Substitutions in a minibinder against an Alphaproteobacteria transporter

The target was a transporter from Alphaproteobacteria: MRHLIAALVTLSAPALAEERDFCPERPGLDTPPCIVDRGHVVLESSAVDWTLDRQPGSRVDTLLVGDTLMRAGMTDRLEAQIGWTAFGRVRTRDESGVMHMAGVGDVTLALKLGLLNPGGGGLAIALKPVATLPTGGQAIGAGTWSTGLLLPVSYSLGKGAQLIATPEIDAAPDQDGSGRHLAWGSAAGVQVALTAAVSMSVEAQLIRDRDPAGHSTRALGEASLAWQPGPNTQFDIGAVAGLNRASPDLELIAGIARRF

The starting binder was: MKKEKEIEELEKQIKEIEEKLKKRGAKYKYVLKFYSPRHGHSHFYLTPTDDSDDDDDDPSTYSLNLRLFILRKQKFFAKRR

Co-folded model of the target and the binder:
């Protein structure tokens, strides 16, 4: 009796609140509904993010360095985010030559509220309002503000696989700077554990944009690999391809995430 | 003075390009970064709109739209200085 009681007490003592699974938002198109542990911070950054858009007679490529997101767990269900790109270079090529522009990005602020299973597993749902502030430079700053609302959803299939979807609605800036317009759509995909430390994602995204200057639909496909050598660190690579004329041709990314 | 004259010159160049594009019937749209969970929002694309057609594939039309984008950003940041 005393040995059984001592063993139960010993097992209970180490069973303090279990850490949540490490759940970076990078590198994919979807937003996972997981919430950062209360009192912890996650820092995520692209070391390199390169995007290519080719059109007849013109080419634009954009290099981002230090595209960074800081996520802070405020409560068991609430996370605050701030995002910023430390350096961006846009190179344009057309009939008249090559031009370069460089600078810093816009600041992004967000909250992520866990509505169901904020630690992950099973069916998980979050709500993520976002705002982007016109703090950035000429090259990669939008010049005005925008807002959005995301509904991150995931569903565990078991055996290290899950379905992910991220419907969104946005107030996107008008091309002429006069106001905002409606944009909406979703990303969706699947994530699969290849090993205990390596996972793969395959995703697609469709976004409808109703700019008064002209409507368009962006369609993207994404594939990525993530390596978590420990419970608090991730390295990742990914590629995104445009699936229609209204989308950029290619994006290549590599980066890191860390929980403190 | 100098700032105001710079902005007037940029506005003149913008209107010239807008008129050239209007005469061609060509339409291009910036896809201003929308909120992507992957990268936040720093990506700009020059994307054809639903109203685009095969005639919009003309290289000089894409070049005019790209120059228009650059001039509009120069004007915006000139106003902020």
């Amino acid at each position: 009796m005393r040995h059984l009681i001592a063993a139960l007490v010993t097992l209970s003592a180490p069973a303090l609140a279990e850490e949540r699974d490490f759940c970076p938002e990078r590198p994919g198109l979807d937003t996972p509904p997981c919430i950062v542990d209360r009192g912890h911070v996650v820092l995520e950054s692209s070391a390199v993010d390169w995007t290519l858009d080719r059109q007849p007679g013109s080419r634009v490529d954009t290099l981002l360095v230090g595209d960074t997101l800081m996520r802070a767990g405020m409560t068991d269900r609430l996370e605050a985010q701030i995002g910023w790109t430390a350096f961006g270079r846009v190179r344009t090529r057309d009939e008249s030559g090559v031009m370069h522009m460089a600078g810093v990005g816009d600041v992004t602020l967000a909250l992520k509220l866990g509505l169901l299973n904020p630690g992950g597993g099973g069916l998980a749902i979050a709500l993520k309002p976002v705002a982007t502030l016109p703090t950035g430079g000429q090259a990669i700053g939008a010049g005005t503000w925008s807002t959005g609302l995301l509904l991150p959803v995931s569903y565990s299939l078991g055996k290290g696989a899950q379905l992910i979807a991220t419907p969104e609605i946005d107030a996107a800036p008008d091309q002429d700077g006069s106001g905002r317009h409606l944009a909406w759509g979703s990303a969706a995909g699947v994530q699969v554990a290849l090993t205990a430390a390596v996972s793969m994602s395959v995703e697609a995204q469709l976004i409808r944009d109703r700019d008064p200057a002209g409507h368009s639909t962006r369609a993207l496909g994404e594939a990525s690999l993530a390596w978590q050598p420990g419970p608090n660190t991730q390295f990742d690579i990914g590629a995104v391809a445009g699936l229609n004329r209204a989308s950029p041709d290619l994006e290549l990314i590599a980066g890191i995430a860390r929980r403190f | 003075m100098k700032k105001e004259k710079e902005i007037e010159e940029l506005e003149k160049q913008i209107k010239e390009i807008e008129e050239k594009l209007k005469k061609r019937g060509a339409k291009y749209k910036y896809v201003l970064k929308f909120y992507s969970p992957r990268h936040g929002h720093s990506h700009f694309y020059l994307t054809p709109t639903d109203d685009s057609d095969d005639d919009d594939d003309d290289p000089s039309t894409y070049s005019l739209n790209l120059r228009l984008f650059i001039l509009r950003k120069q004007k915006f940041f000139a106003k902020r200085r």

All structures and outcomes here were computed from models of the binding interface, not measured.

1. Phe34Gln, in the binder's first strand, left predicted affinity essentially unchanged. The phenylalanine had only grazed target Arg218, whereas glutamine hydrogen-bonded to the backbone of target Ile140 and rested against Ala142. The new polar contact brought no net gain, so the starting design remained the running best.

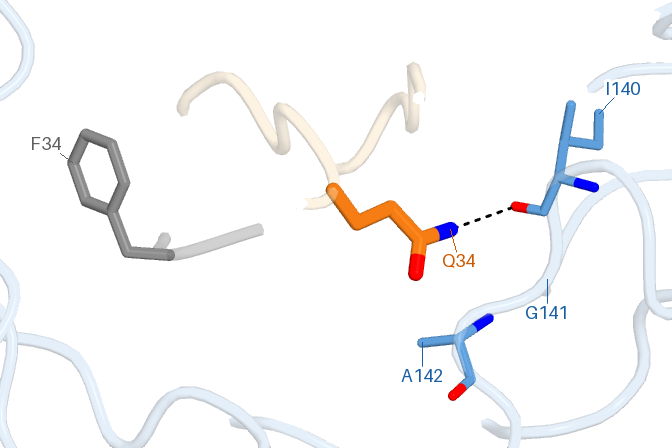
Phe34Gln, with the old side chain gray, the new one orange, and target Ile140, Gly141 and Ala142 blue. Here and below, any dashes link polar atoms that lie close in one sampled model; the text follows the consensus of the predictions, so the two can differ.

2. Tyr35Phe, in the same strand, was predicted to be tolerated but was not kept. Tyrosine had no stable partner, while the ring without its hydroxyl lay against target Arg218, Leu220 and Pro248. Binder His41 also moved from target Thr132 to Asp67. The extra packing earned no advantage.

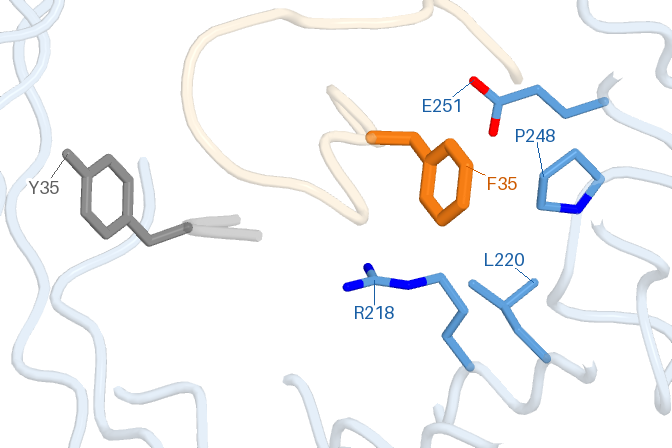
Tyr35Phe beside target Arg218, Leu220, Pro248 and Glu251.

3. Tyr35Lys + Asp50Trp + Lys73Val was computed to be strongly unfavorable, and the binder could not be placed reliably. Previously, its loop residue Asp50 had formed a salt bridge with target Arg208, and Lys73 in its second helix had hydrogen-bonded to the backbone of target Gln138 and Gly141. Tryptophan and valine cannot reproduce those interactions, a plausible cause, although no substitution was isolated.

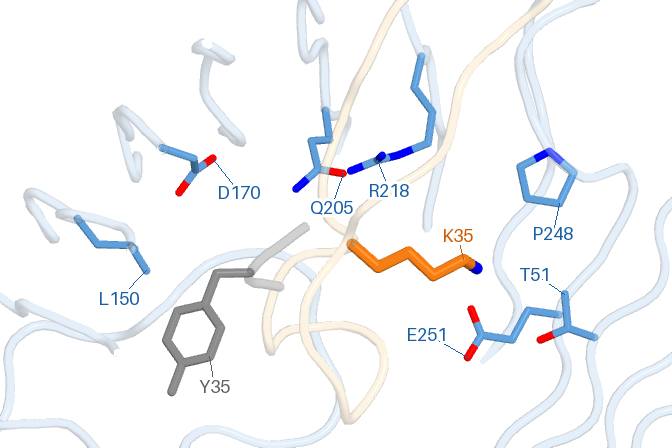
Tyr35Lys laid onto the earlier pose, near target Thr51, Arg218, Pro248 and Glu251.

4. His41Tyr + Ser42Leu + Pro48Ala ranked lower than the running best. Binder loop position 41 lost its contact with target Thr132. In the second strand, Leu42 gave up serine's contact with target Leu64, and Ala48 only brushed target Arg245 and Ala246, where proline had sat snugly. Any of these packing losses could have contributed.

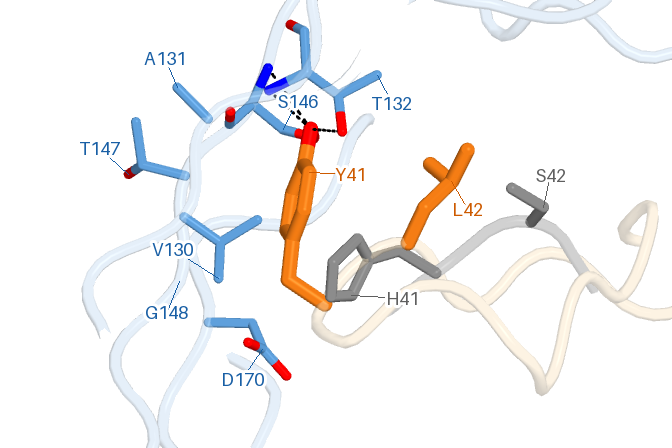
His41Tyr and Ser42Leu near target Val130, Thr132, Ser146 and Asp170.

5. Phe77His, in the second helix, was computed to be neutral and was set aside. Phenylalanine had lain across target Gly136, Gly137 and Gln138. Histidine stayed against the latter two and hydrogen-bonded to the Gly137 backbone. Glycines leave the backbone exposed, which probably suits either flat ring.

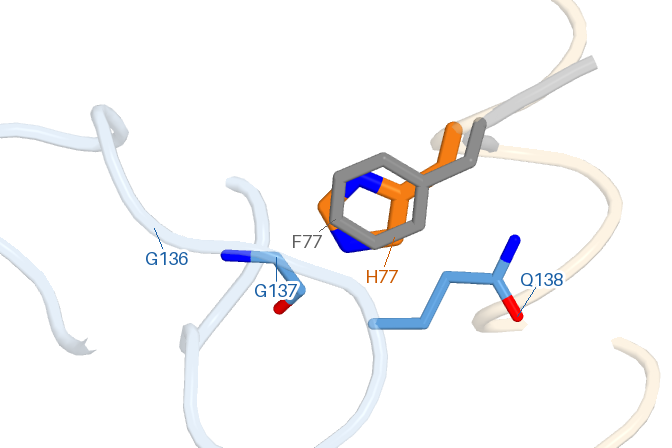
Phe77His against target Gly136, Gly137 and Gln138.

6. Val31Asn + Lys33Asn + His41Tyr ranked level with the running best and was not adopted. Two previously unengaged first-strand positions reached the target: Asn31 hydrogen-bonded to its Gly214 backbone, and Asn33 skimmed its Asp209. Binder Tyr41 settled against target Asp170 instead of Thr132, so tyrosine could be accommodated there, at least in this combination.

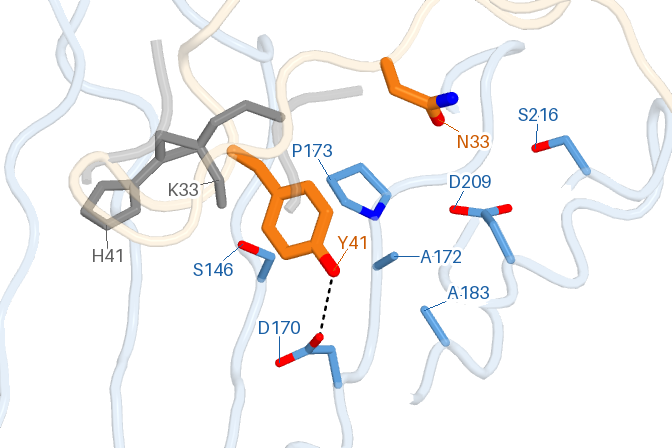
His41Tyr and Lys33Asn with target Asp170, Pro173 and Asp209.

7. Arg38His made no appreciable difference to predicted affinity. In the loop between the binder's strands, arginine had made glancing contacts with target Pro27, Glu251 and Ile253, and histidine leaned on Pro27. With the arginine so loosely engaged, there was presumably little to lose. The running best stood.

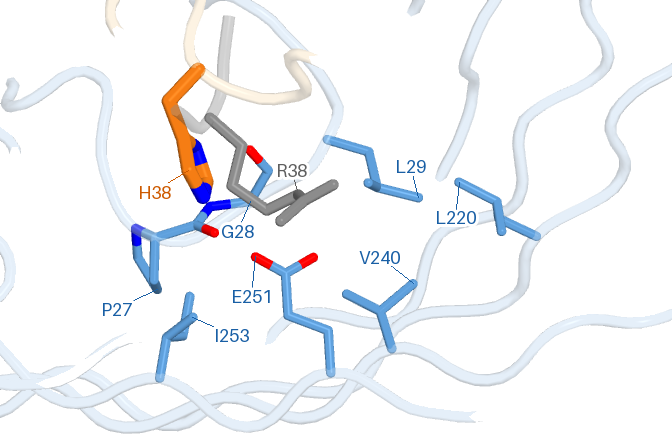
Arg38His near target Pro27, Glu251 and Ile253.

8. Leu32Tyr, in the first strand, was predicted to be tolerated, without a gain worth keeping. Leucine had lacked a steady contact, while tyrosine lay against target Gln175 and hydrogen-bonded to it. That bond used the binder's backbone, so it did not depend on the new hydroxyl.

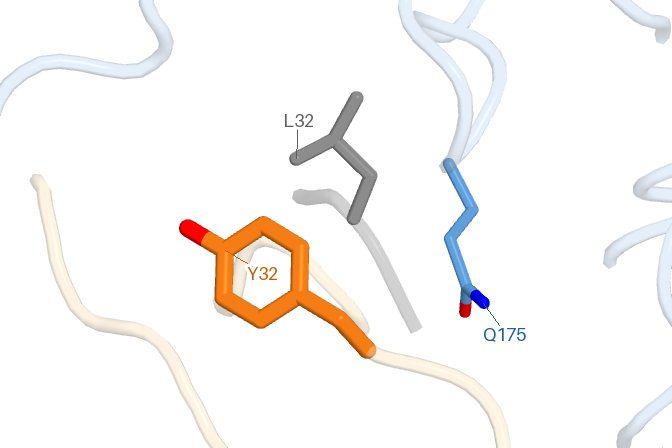
Leu32Tyr next to target Gln175.

9. Tyr35Asn ranked about the same and was not retained. Neither side chain held a lasting contact with the target, which suggests that the aromatic ring at this strand position contributed little in the starting design.

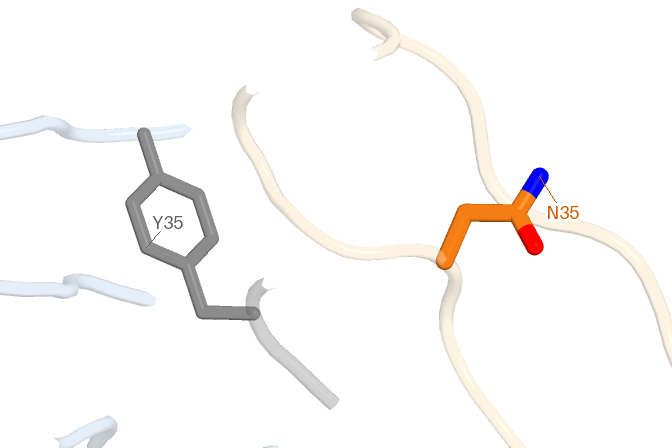
Tyr35Asn, with no target residue close enough to draw.

10. With Phe34Val, predicted affinity held steady and the running best was unchanged. A faint contact with target Arg218 gave way to a faint one with Ala142. Valine is well suited to strands, and the larger ring had apparently been doing little at this interface.

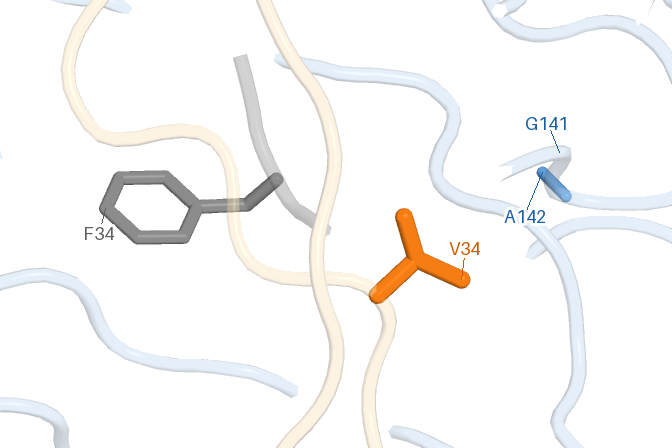
Phe34Val near target Gly141 and Ala142.

11. Asp57Phe, in the loop before the second helix, increased predicted affinity. Aspartate had touched target Pro56 and formed a salt bridge with Arg245, whereas phenylalanine covered both Gln55 and Pro56. Aromatic rings fit well against proline, and that packing may have outweighed the charge pair. Elsewhere, binder Tyr45 gained a hydrogen bond to the target's Ala246 backbone, while binder Arg80 lost one to target Pro134. This variant became the running best.

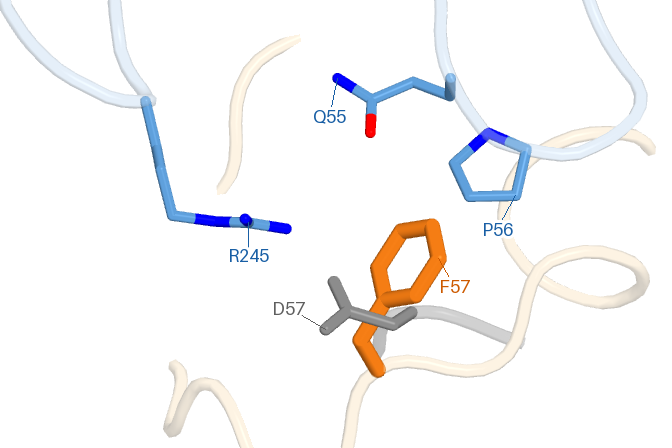
Asp57Phe with target Gln55, Pro56 and Arg245.

12. Phe44Arg, in the second strand, was predicted to be damaging. In the running best, phenylalanine nestled against target Val90 and Met101. Arginine left that hydrophobic patch and hydrogen-bonded to the backbone of target Ala139, while binder Lys73 lost its bond to target Gln138 and gained one to Ala142. The polar contacts probably could not repay the lost nonpolar packing.

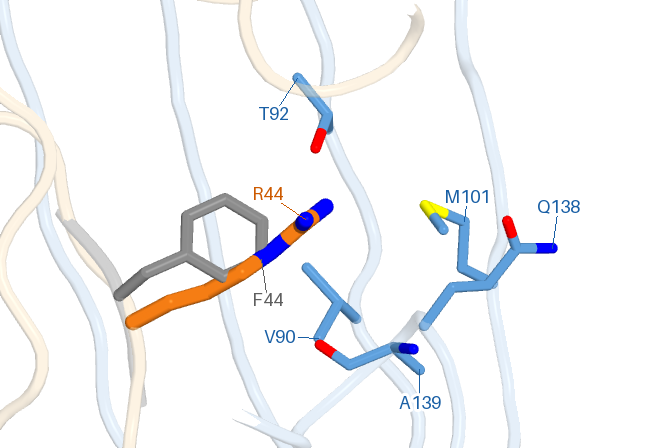
Phe44Arg near target Val90, Met101 and Ala139.

13. Predicted affinity decreased with Lys33Gln + Phe34Pro + His43Gly. Neutral Gln33 lost lysine's salt bridges to target Asp209 and Asp211. Pro34 lost the packing on target Ala142, and proline also lacks the backbone NH used in strand pairing. In the second strand, Gly43 gave up a hydrogen bond to target Thr51 and contacts with Thr62 and Leu64. The variant could not separate these effects.

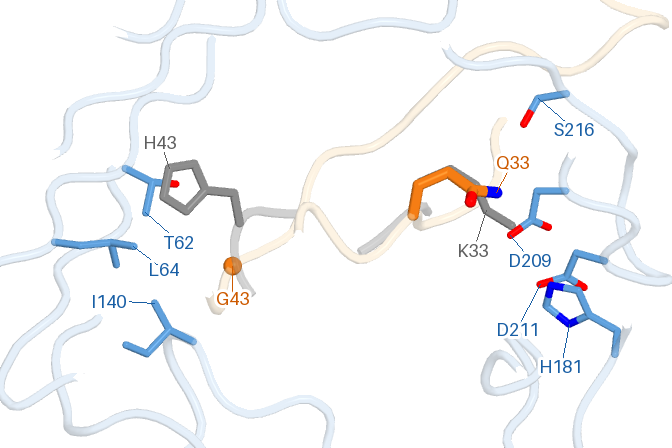
Lys33Gln and His43Gly with target Thr62, Leu64, Asp209 and Asp211.

14. Phe69Gln, in the second helix, was computed to be favorable. Both side chains lay against target Gln175, so the local contact does not explain the gain. Shifts elsewhere may have mattered: binder Leu32, Ser63 and Phe76 picked up target Gln175, Asp94 and Thr144, respectively, although binder Val31 and Tyr35 lost contacts. Gln69 joined Phe57 in the running best.

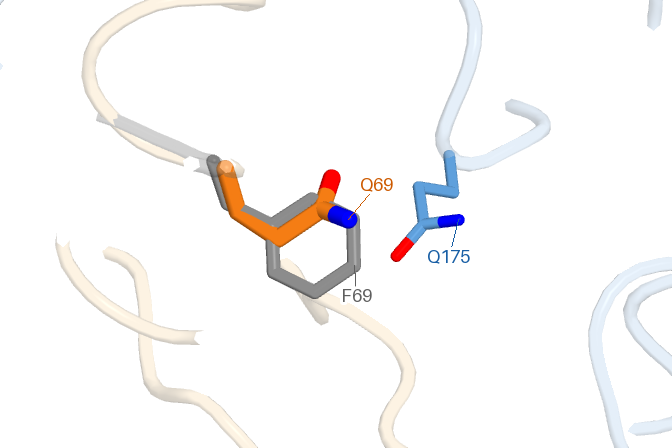
Phe69Gln beside target Gln175.

15. Ser63Asn, in the same helix, had a neutral predicted effect and was not carried forward. Serine had rested on target Asp94, while the longer amide hydrogen-bonded to target Ser58, which binder Tyr62 stopped touching. This looked like a roughly even exchange.

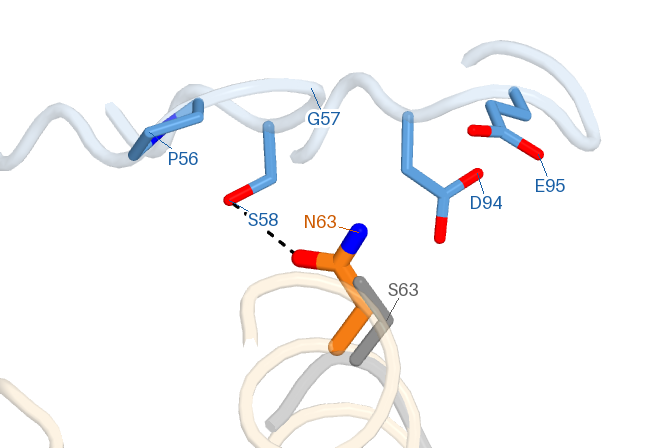
Ser63Asn near target Ser58 and Asp94.

16. Phe77Leu sharply decreased predicted affinity. In the running best, the ring spread over target Gly137, Gln138, Gly141, Ala142 and Gly143, but leucine reached only Gln138. Binder Leu66 and Gln74 also lost their contacts with target Val60 and Met101. Since histidine had been tolerated in the starting design, this glycine-rich loop seems to prefer a flat ring over hydrophobicity alone.

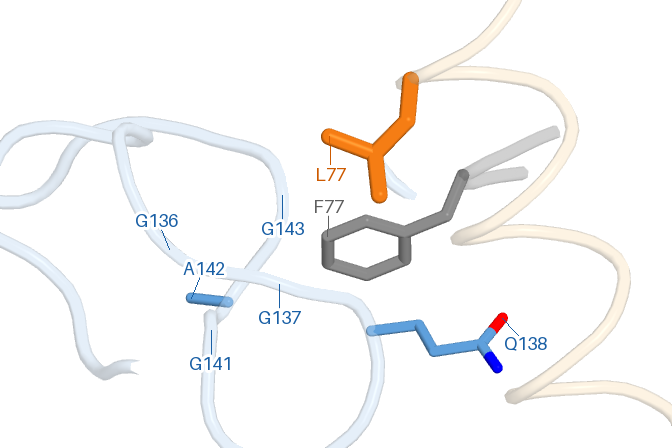
Phe77Leu with target Gly137, Gln138, Gly141, Ala142 and Gly143.

17. Gly40Ile + His41Pro + His43Gly ranked higher and became the running best. Binder Ile40 only grazed target Asp67 and Thr85, much as glycine had grazed Thr108 and Thr132. Pro41 met target Asp106 in place of Thr132, Ser146 and Pro173, and Gly43 gave up packing on target Thr51 and Thr62. Meanwhile, binder Tyr35 gained target Thr51 and Glu251, and the backbone of binder Pro37 hydrogen-bonded to target Gln205. A reshaped loop may have seated these neighbors better, but no single substitution can take the credit.

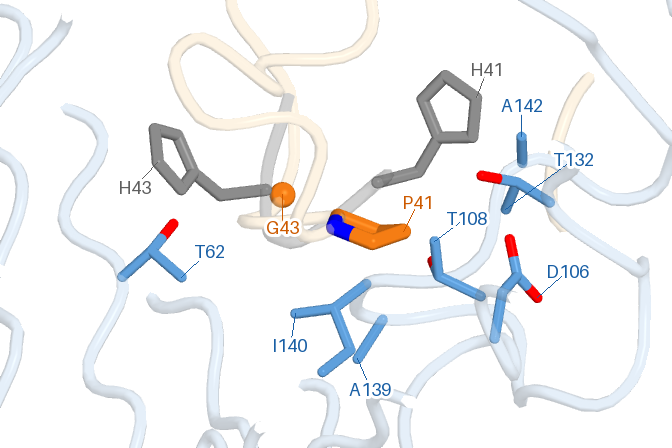
His41Pro and His43Gly near target Thr62, Asp106, Thr132 and Ile140.

The overall best design carried Gly40Ile + His41Pro + His43Gly + Asp57Phe + Phe69Gln. It ranked far above the start, and its interface was predicted with confidence.

Its sequence was: MKKEKEIEELEKQIKEIEEKLKKRGAKYKYVLKFYSPRHIPSGFYLTPTDDSDDDDFDPSTYSLNLRLQILRKQKFFAKRR

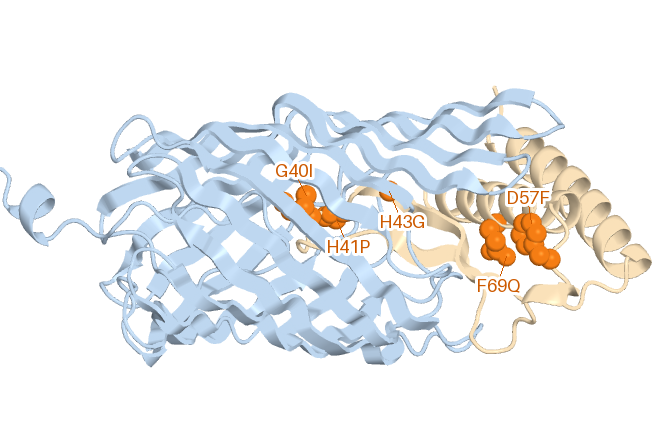
The final complex, with the target pale blue, the binder pale orange and the substituted side chains as orange spheres.

For this target, the predictions favored aromatic rings at three binder positions: 77 against the target's glycine-rich loop, 44 on its Val90 and Met101, and 57 on its Gln55 and Pro56. They also preferred glutamine to phenylalanine at binder position 69, and favored Ile40, Pro41 and Gly43 as a set. With that set in place, binder Tyr35 and Arg38, both replaceable at the start, engaged target Glu251, so their early tolerance may no longer apply.

The favored model also paired binder Lys33 with target Asp209 and Asp211, binder Asp50 with target Arg208, and binder Lys73 with the target backbone at Gln138 and Gly141. These charges look worth keeping, although they were changed only in combinations. The predictions argued against leucine at 77, arginine at 44, and removing several established contacts at once without compensation nearby. A new hydrogen bond was often not enough to raise predicted affinity.